# Side-chain replacements in a minibinder against a DUF1835 protein

The target is a DUF1835 domain-containing protein from Actinomycetes.

Target sequence: MVEAECMTGGSSYGSRPEYLPDFMNDPHDDDGRQVVKLDLAENRALAAATLSRFPAATGDVIDFESTPFEGRLWWDDEEHWTRMAADLLSSHVQRGERIAVIWGNYLMPVVTMPADVAVRRARDILDAGPHFWMHPLGGSVLIECLMDGQVTVATIPSS

Starting binder sequence: MEELKKLIDELLKEVDEIIDSGEAENVSEEEKEELIELIKKIIEAYEKVYGPEPNKDLNMLKNMIKLIKHGDFHLTRIALRYIRKVV

The predicted pose of the binder on its target:
Amino acid sequence: MVEAECMTGGSSYGSRPEYLPDFMNDPHDDDGRQVVKLDLAENRALAAATLSRFPAATGDVIDFESTPFEGRLWWDDEEHWTRMAADLLSSHVQRGERIAVIWGNYLMPVVTMPADVAVRRARDILDAGPHFWMHPLGGSVLIECLMDGQVTVATIPSS
Amino acid sequence: MEELKKLIDELLKEVDEIIDSGEAENVSEEEKEELIELIKKIIEAYEKVYGPEPNKDLNMLKNMIKLIKHGDFHLTRIALRYIRKVV
Repeated sequence: MVEAECMTGGSSYGSRPEYLPDFMNDPHDDDGRQVVKLDLAENRALAAATLSRFPAATGDVIDFESTPFEGRLWWDDEEHWTRMAADLLSSHVQRGERIAVIWGNYLMPVVTMPADVAVRRARDILDAGPHFWMHPLGGSVLIECLMDGQVTVATIPSS
Repeated sequence: MEELKKLIDELLKEVDEIIDSGEAENVSEEEKEELIELIKKIIEAYEKVYGPEPNKDLNMLKNMIKLIKHGDFHLTRIALRYIRKVV
């Protein structure tokens, strides 16, 4: 989220939870039971600690021409994405850590889940929306995933 | 090339109308299916002109289907305007 009101959705935030990956809404799914959906206040608090610390560019993306990033990758199909996601999360997630997934579509609630669930379900996460951010909750890293397949890893600014 | 640009313009017109109506959150599944079929035609037309090799623009077109399914018409319009400029 690069501007608080645009990215958090206000009164429309999370109004379409059926847009989440199917497993997140299936009470019989073992992975789905480990997913926590954030309410508006929790979403705003997370955004303030993460996305709002970055400069914004047009199109609901982070302006990485004006802020440093650690690395950039590109996937060209869904199988490539699943391998990339596994590698990225294993590199940045500490043991027992949950990650947040923030879709650019504010109608979808922000979710948290164990990192191993995100790795197993990386394709489902992409299929729900190809524009999103991931944030390991115990760390200072944000991963930006854009719809053209570009993935940027950055350290969240401290100020 | 002429067909590709025409199809993109048709989709842009439909997306603009959806956004301007203020009913983007209420687009029916039938309307979404029609838009997705138009995107598939755009992808086919794009591949005829530029070939099927992976690139960021083709990837963007393919991922646009995911946006339509969940009513993300604002990002769809941004992506279409970009694609229209670069084809």

Every structure and binding outcome here is computed rather than measured.

## 1. Position 70

The first mutant has lysine in place of the binder's His70. This helix 3 histidine rests against target Tyr19 and Ala128, hydrogen-bonds to the Ala128 backbone, and bonds to target Asn105 through its own backbone. By the model, the mutant is far less likely to bind, and it has no reliable pose. A flexible, charged chain probably cannot reproduce the ring's fit. The starting sequence remains the working design.

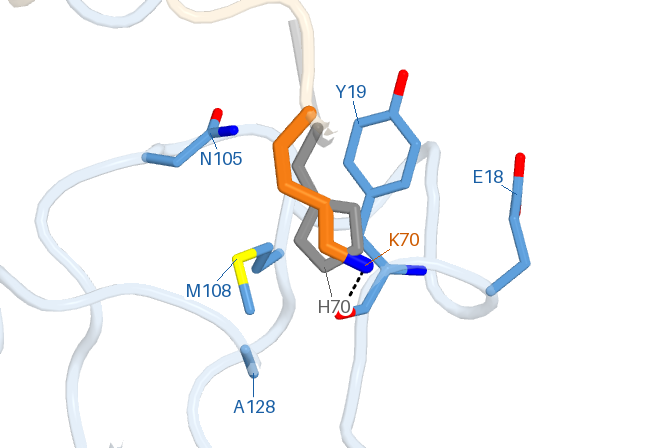
Lysine (orange) in place of binder His70 (gray), with target residues including Tyr19, Asn105 and Ala128 in blue. Here and below, any dashes link polar atoms that lie close in one sampled model; a bond that most other predictions lack is treated as absent in the text.

## 2. Position 72

Histidine goes in place of Asp72, a binder loop residue that only grazes target Asn105. Binding becomes much less likely in the model, which finds no convincing complex. So slight a contact does not explain the loss.

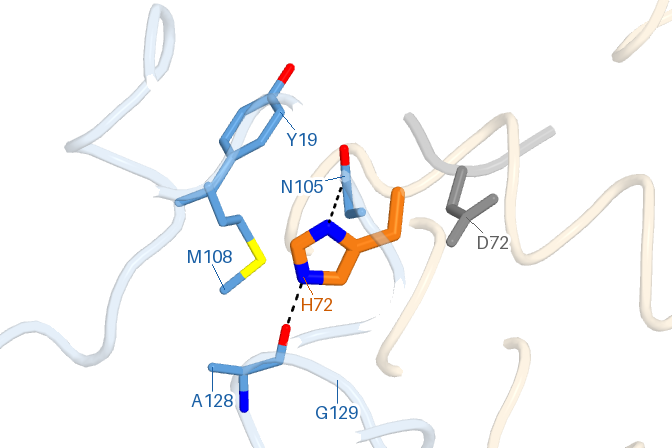
Histidine in place of binder Asp72, near target Tyr19, Asn105 and Met108.

## 3. Position 54

This mutant carries leucine in place of Pro54, which lies against target Asp76 from the binder loop before helix 3. The model rates it far less likely to bind and cannot place it with confidence. Proline restricts the backbone, so the replacement may loosen the approach to the helix.

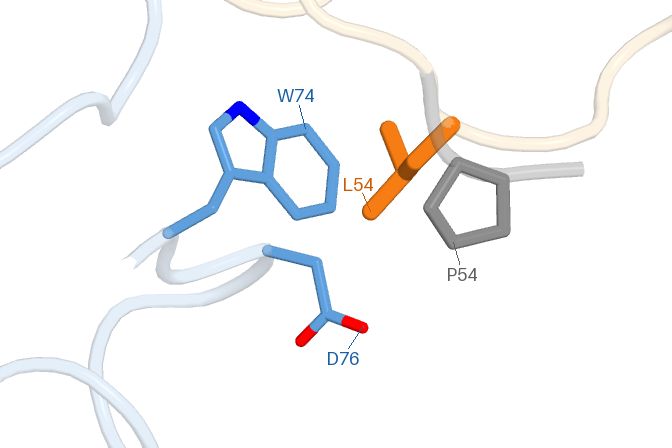
Leucine in place of binder Pro54, beside target Trp74 and Asp76.

## 4. Position 55

Tryptophan in place of Asn55 alters a binder loop residue that brushes target Trp74. The predicted chance of binding falls sharply, and no dependable pose emerges. The contacts offer little explanation, though asparagine may suit the loop's shape.

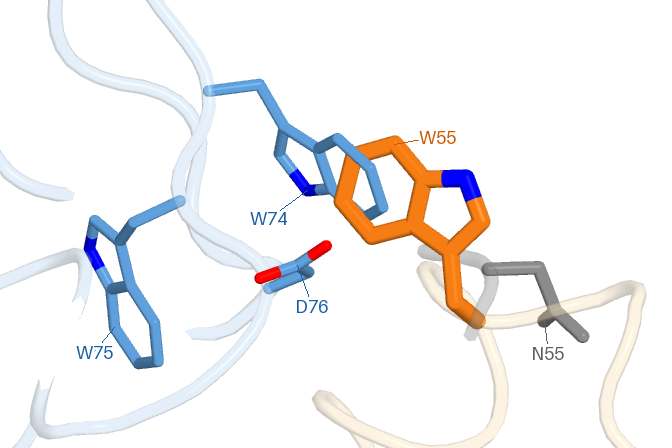
Tryptophan in place of binder Asn55, overlaid on the earlier pose near target Trp74, Trp75 and Asp76.

## 5. Position 25

Lysine in place of Glu25 reverses the charge of a binder loop residue that hydrogen-bonds to target Ser12. This mutant is much less likely to bind, by the model. Its placement is uncertain. Lysine's side chain cannot accept a hydrogen bond, but that alone may not account for so large a drop.

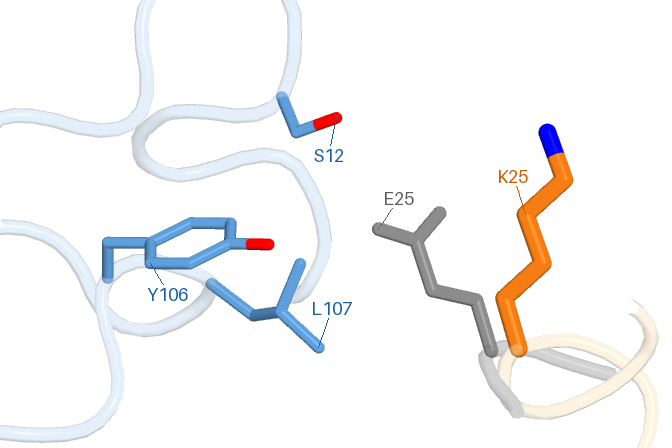
Lysine in place of binder Glu25, overlaid on the earlier pose near target Ser12, Tyr106 and Leu107.

## 6. Position 54

Alanine now stands in place of the binder's Pro54, the neighbor of target Asp76. The model makes binding far less likely and gives no trustworthy arrangement. Since a small side chain fails as leucine does, losing the proline seems to matter more than adding bulk.

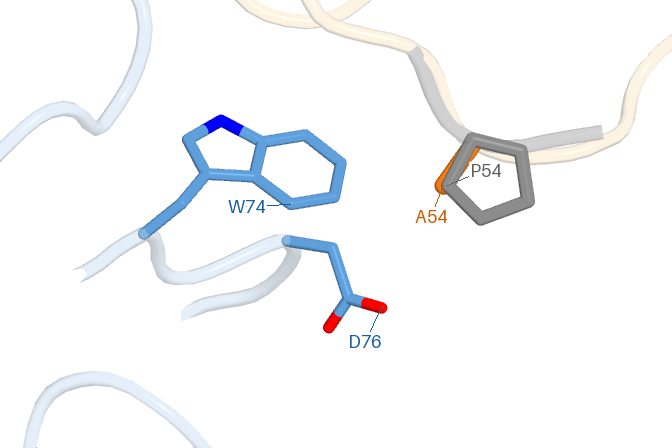
Alanine in place of binder Pro54, superimposed on the earlier pose beside target Trp74 and Asp76.

## 7. Position 66

The replacement is tyrosine in place of Lys66, on binder helix 3. The lysine forms a salt bridge with target Glu78 and touches target Leu126, Asp127 and Pro130. Binding is predicted to be much less likely, with no clear pose. A neutral ring presumably suits this acidic patch poorly.

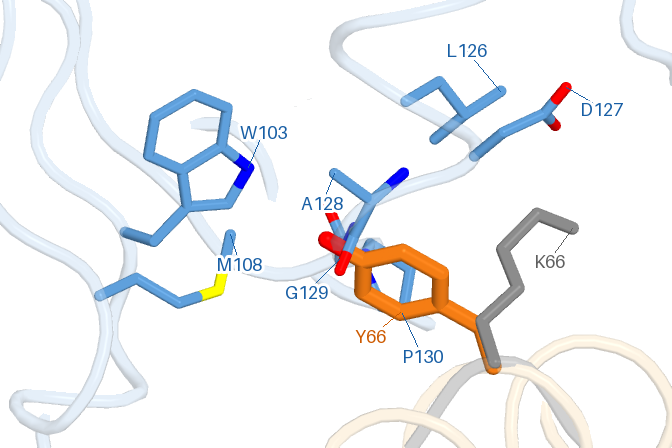
Tyrosine in place of binder Lys66, overlaid on the earlier pose near target Leu126, Asp127 and Pro130.

## 8. Position 69

Aspartate goes in place of Lys69, a binder helix 3 residue in marginal contact with target Tyr19. The mutant comes out far less likely to bind, and the model cannot settle its position. The contact explains little, but a charge reversal may be unwelcome against an acidic target.

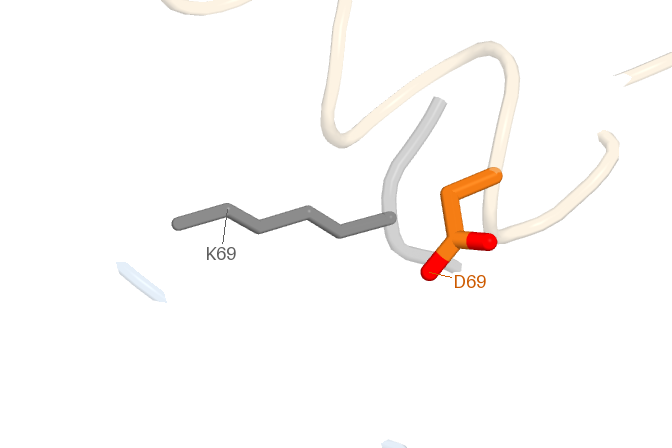
Aspartate in place of binder Lys69, with no target residue near enough to draw.

## 9. Position 59

Here isoleucine is in place of Asn59. From binder helix 3, the asparagine lies against target Trp75 and Asp148 and hydrogen-bonds to their backbones. By the model, this mutant is far more likely to bind, and it becomes the working design.

Ile59 keeps the packing without the hydrogen bonds. Elsewhere, binder Lys66 gains a salt bridge to target Asp127, while binder Glu25 loses its bond to target Ser12, so that bond appears dispensable. A branched hydrocarbon probably suits the tryptophan's surface and is cheaper to bury than an amide, which must shed bound water.

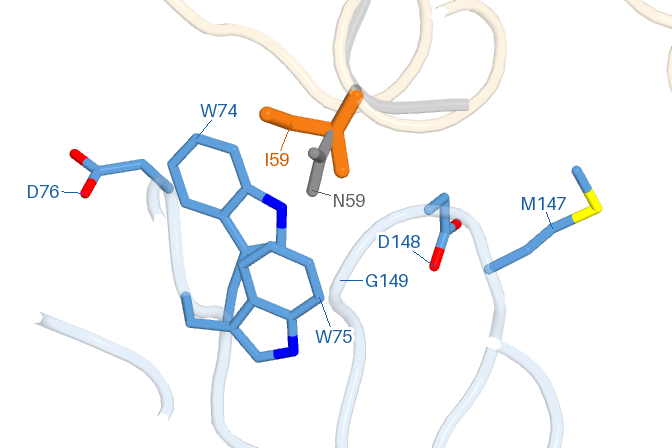
Isoleucine in place of binder Asn59, among target Trp75, Asp76 and Asp148.

## 10. Position 72

With Ile59 carried forward, asparagine goes in place of binder Asp72, at the fringe of target Asn105. The modelled likelihood of binding drops steeply, leaving no credible pose. Asparagine nearly matches aspartate in size, so this result and the histidine mutant suggest that the negative charge matters, although no contact shows why.

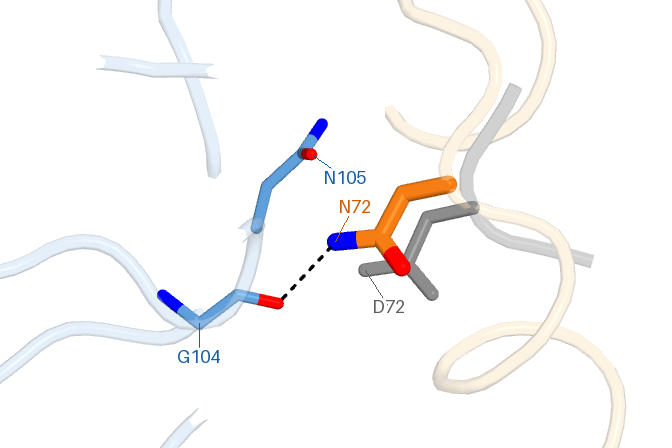
Asparagine in place of binder Asp72, beside target Gly104 and Asn105.

## 11. Position 66

This mutant has isoleucine in place of binder Lys66, which now pairs with target Glu78 and Asp127 and rests on Asp127 and Pro130. The model finds it much less likely to bind than the working design. Ile66 retains the packing, and binder Asn63 gains packing against target Met147, but the salt bridges vanish. Nonpolar contact apparently cannot substitute for the charge.

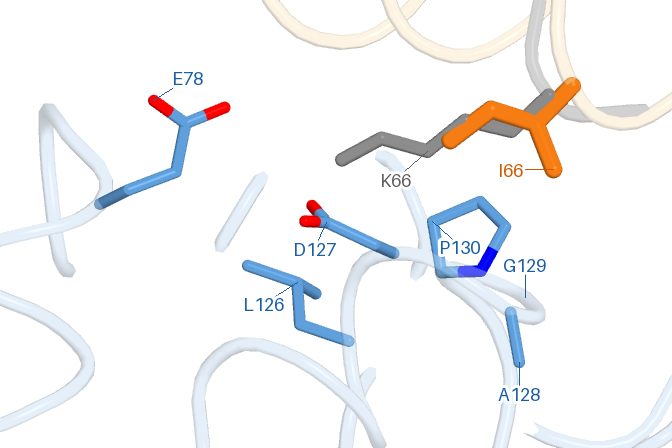
Isoleucine in place of binder Lys66, near target Glu78, Asp127 and Pro130.

## 12. Position 63

Leucine goes in place of Asn63, a binder helix 3 residue that touches target Pro130 and hydrogen-bonds to the backbone of target Met147. Binding is far less likely, according to the model, and the complex is poorly defined. Leucine is similar in shape but nonpolar, so it may leave that backbone without a partner. What helps at one asparagine need not help at another.

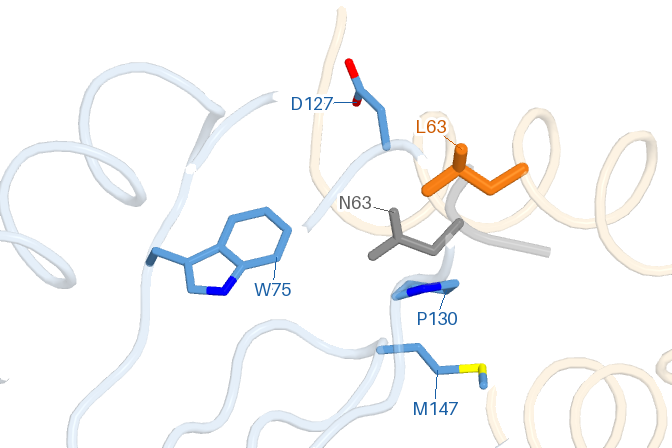
Leucine in place of binder Asn63, near target Trp75, Pro130 and Met147.

## 13. Position 54

Glycine in place of binder Pro54 removes the ring that meets target Asp76. The result is a design much less likely to bind, by the model. Gly54 makes no lasting target contact, and binder Lys56 loses its hydrogen bond to target Gln150. Together with leucine and alanine, this suggests that proline's rigidity positions the neighboring residues.

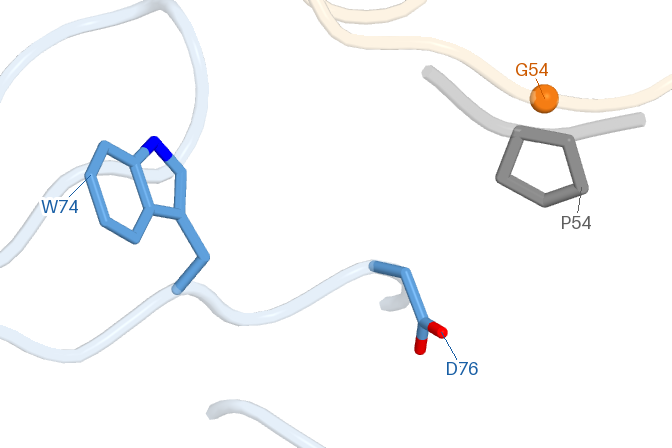
Glycine in place of binder Pro54, beside target Trp74 and Asp76.

## 14. Position 66

Next comes histidine in place of binder Lys66, the partner of target Glu78 and Asp127. The model judges binding far less likely and yields no firm pose. Histidine is shorter and mostly uncharged at neutral pH, so, like tyrosine and isoleucine, it probably cannot satisfy these carboxylates.

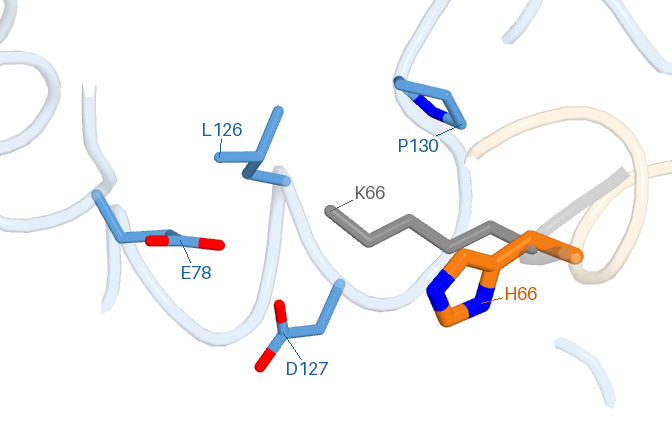
Histidine in place of binder Lys66, near target Glu78, Asp127 and Pro130.

## 15. Position 55

Glutamine in place of binder Asn55 lengthens a side chain that skims target Trp74. In the prediction, this makes binding much less likely. Gln55 still only brushes Trp74, and binder Asn63 adds packing against target Met147, so the contacts do not explain the decline. As with tryptophan, the loop may miss asparagine's ease in adopting turn conformations.

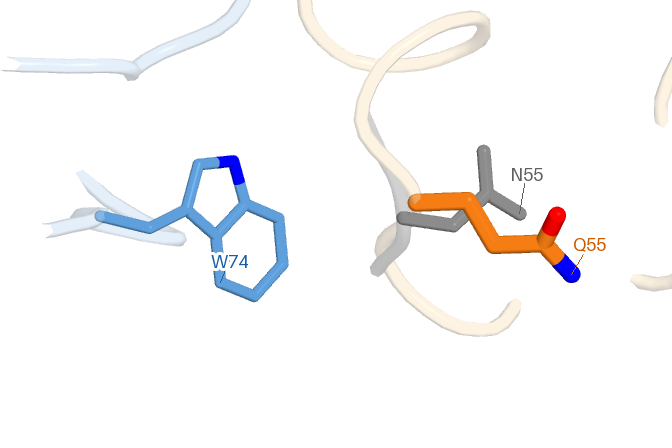
Glutamine in place of binder Asn55, beside target Trp74.

## 16. Position 70

Leucine stands in place of binder His70, which contacts target Tyr19, Asn105 and Ala128. The mutant is far less likely to bind, by the model, and its orientation is unresolved. Neither leucine nor lysine serves here, which suggests that the site needs a flat ring that can also hydrogen-bond.

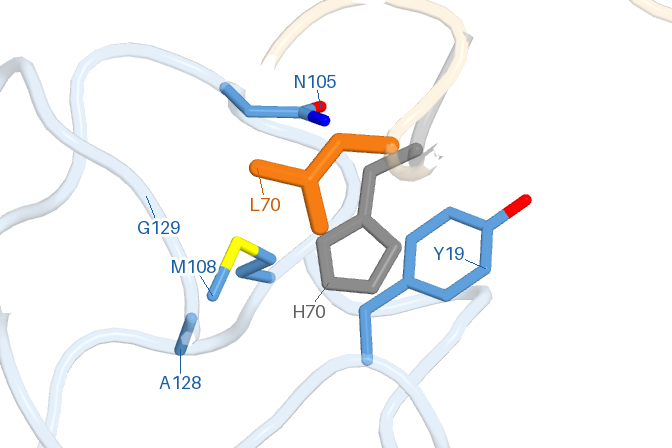
Leucine in place of binder His70, superimposed on the earlier pose near target Tyr19, Asn105 and Ala128.

## 17. Position 71

Aspartate goes in place of Gly71, a binder loop residue with no persistent target contact. The model rates this mutant more likely to bind, and the replacement joins the working design. Asp71 forms a salt bridge with target Arg16, and it hydrogen-bonds to and rests against target Tyr19. The gain probably comes from reaching these partners without sacrificing an existing side chain.

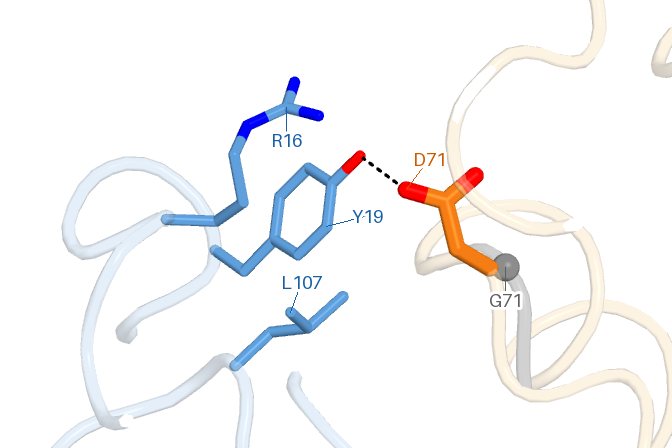
Aspartate in place of binder Gly71, near target Arg16, Tyr19 and Leu107.

## What the predictions favor

The best design combines Ile59 and Asp71 and is, by the model, far more likely to bind than the start.

Final binder sequence: MEELKKLIDELLKEVDEIIDSGEAENVSEEEKEELIELIKKIIEAYEKVYGPEPNKDLIMLKNMIKLIKHDDFHLTRIALRYIRKVV

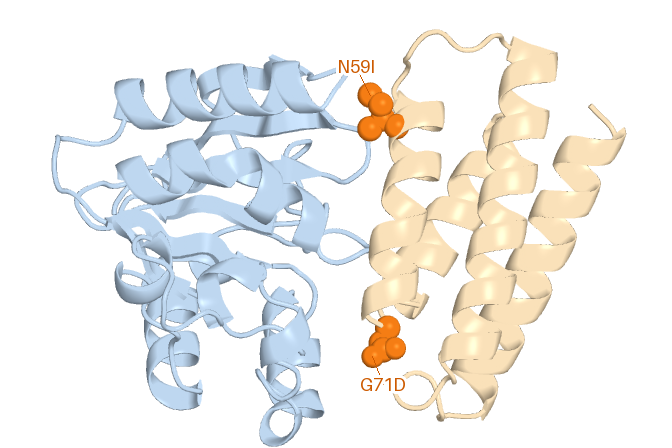
The final complex, with the target pale blue, the binder pale orange, and the replacements Ile59 and Asp71 as orange spheres.

Binder helix 3 carries most of this confidently predicted interface. The predictions favor a nonpolar side chain at position 59 against target Trp75, and a hydrogen-bonding amide at 63 for the target's Met147 backbone. They also favor a long, positive side chain at 66 for target Glu78 and Asp127, histidine at 70 against target Tyr19 and Ala128, and a carboxylate at 71 facing target Arg16. The binder's Met60, Leu67, Leu75 and Ala79 form a nonpolar surface around target Met147, though no mutant tests them.

The predictions argue against removing the charge at binder position 66, putting leucine at 63 or 70, or reversing the charge of Glu25 or Lys69. They also favor keeping the binder's loop residues Pro54, Asn55 and Asp72: a residue that makes little contact with the target is not necessarily free to change.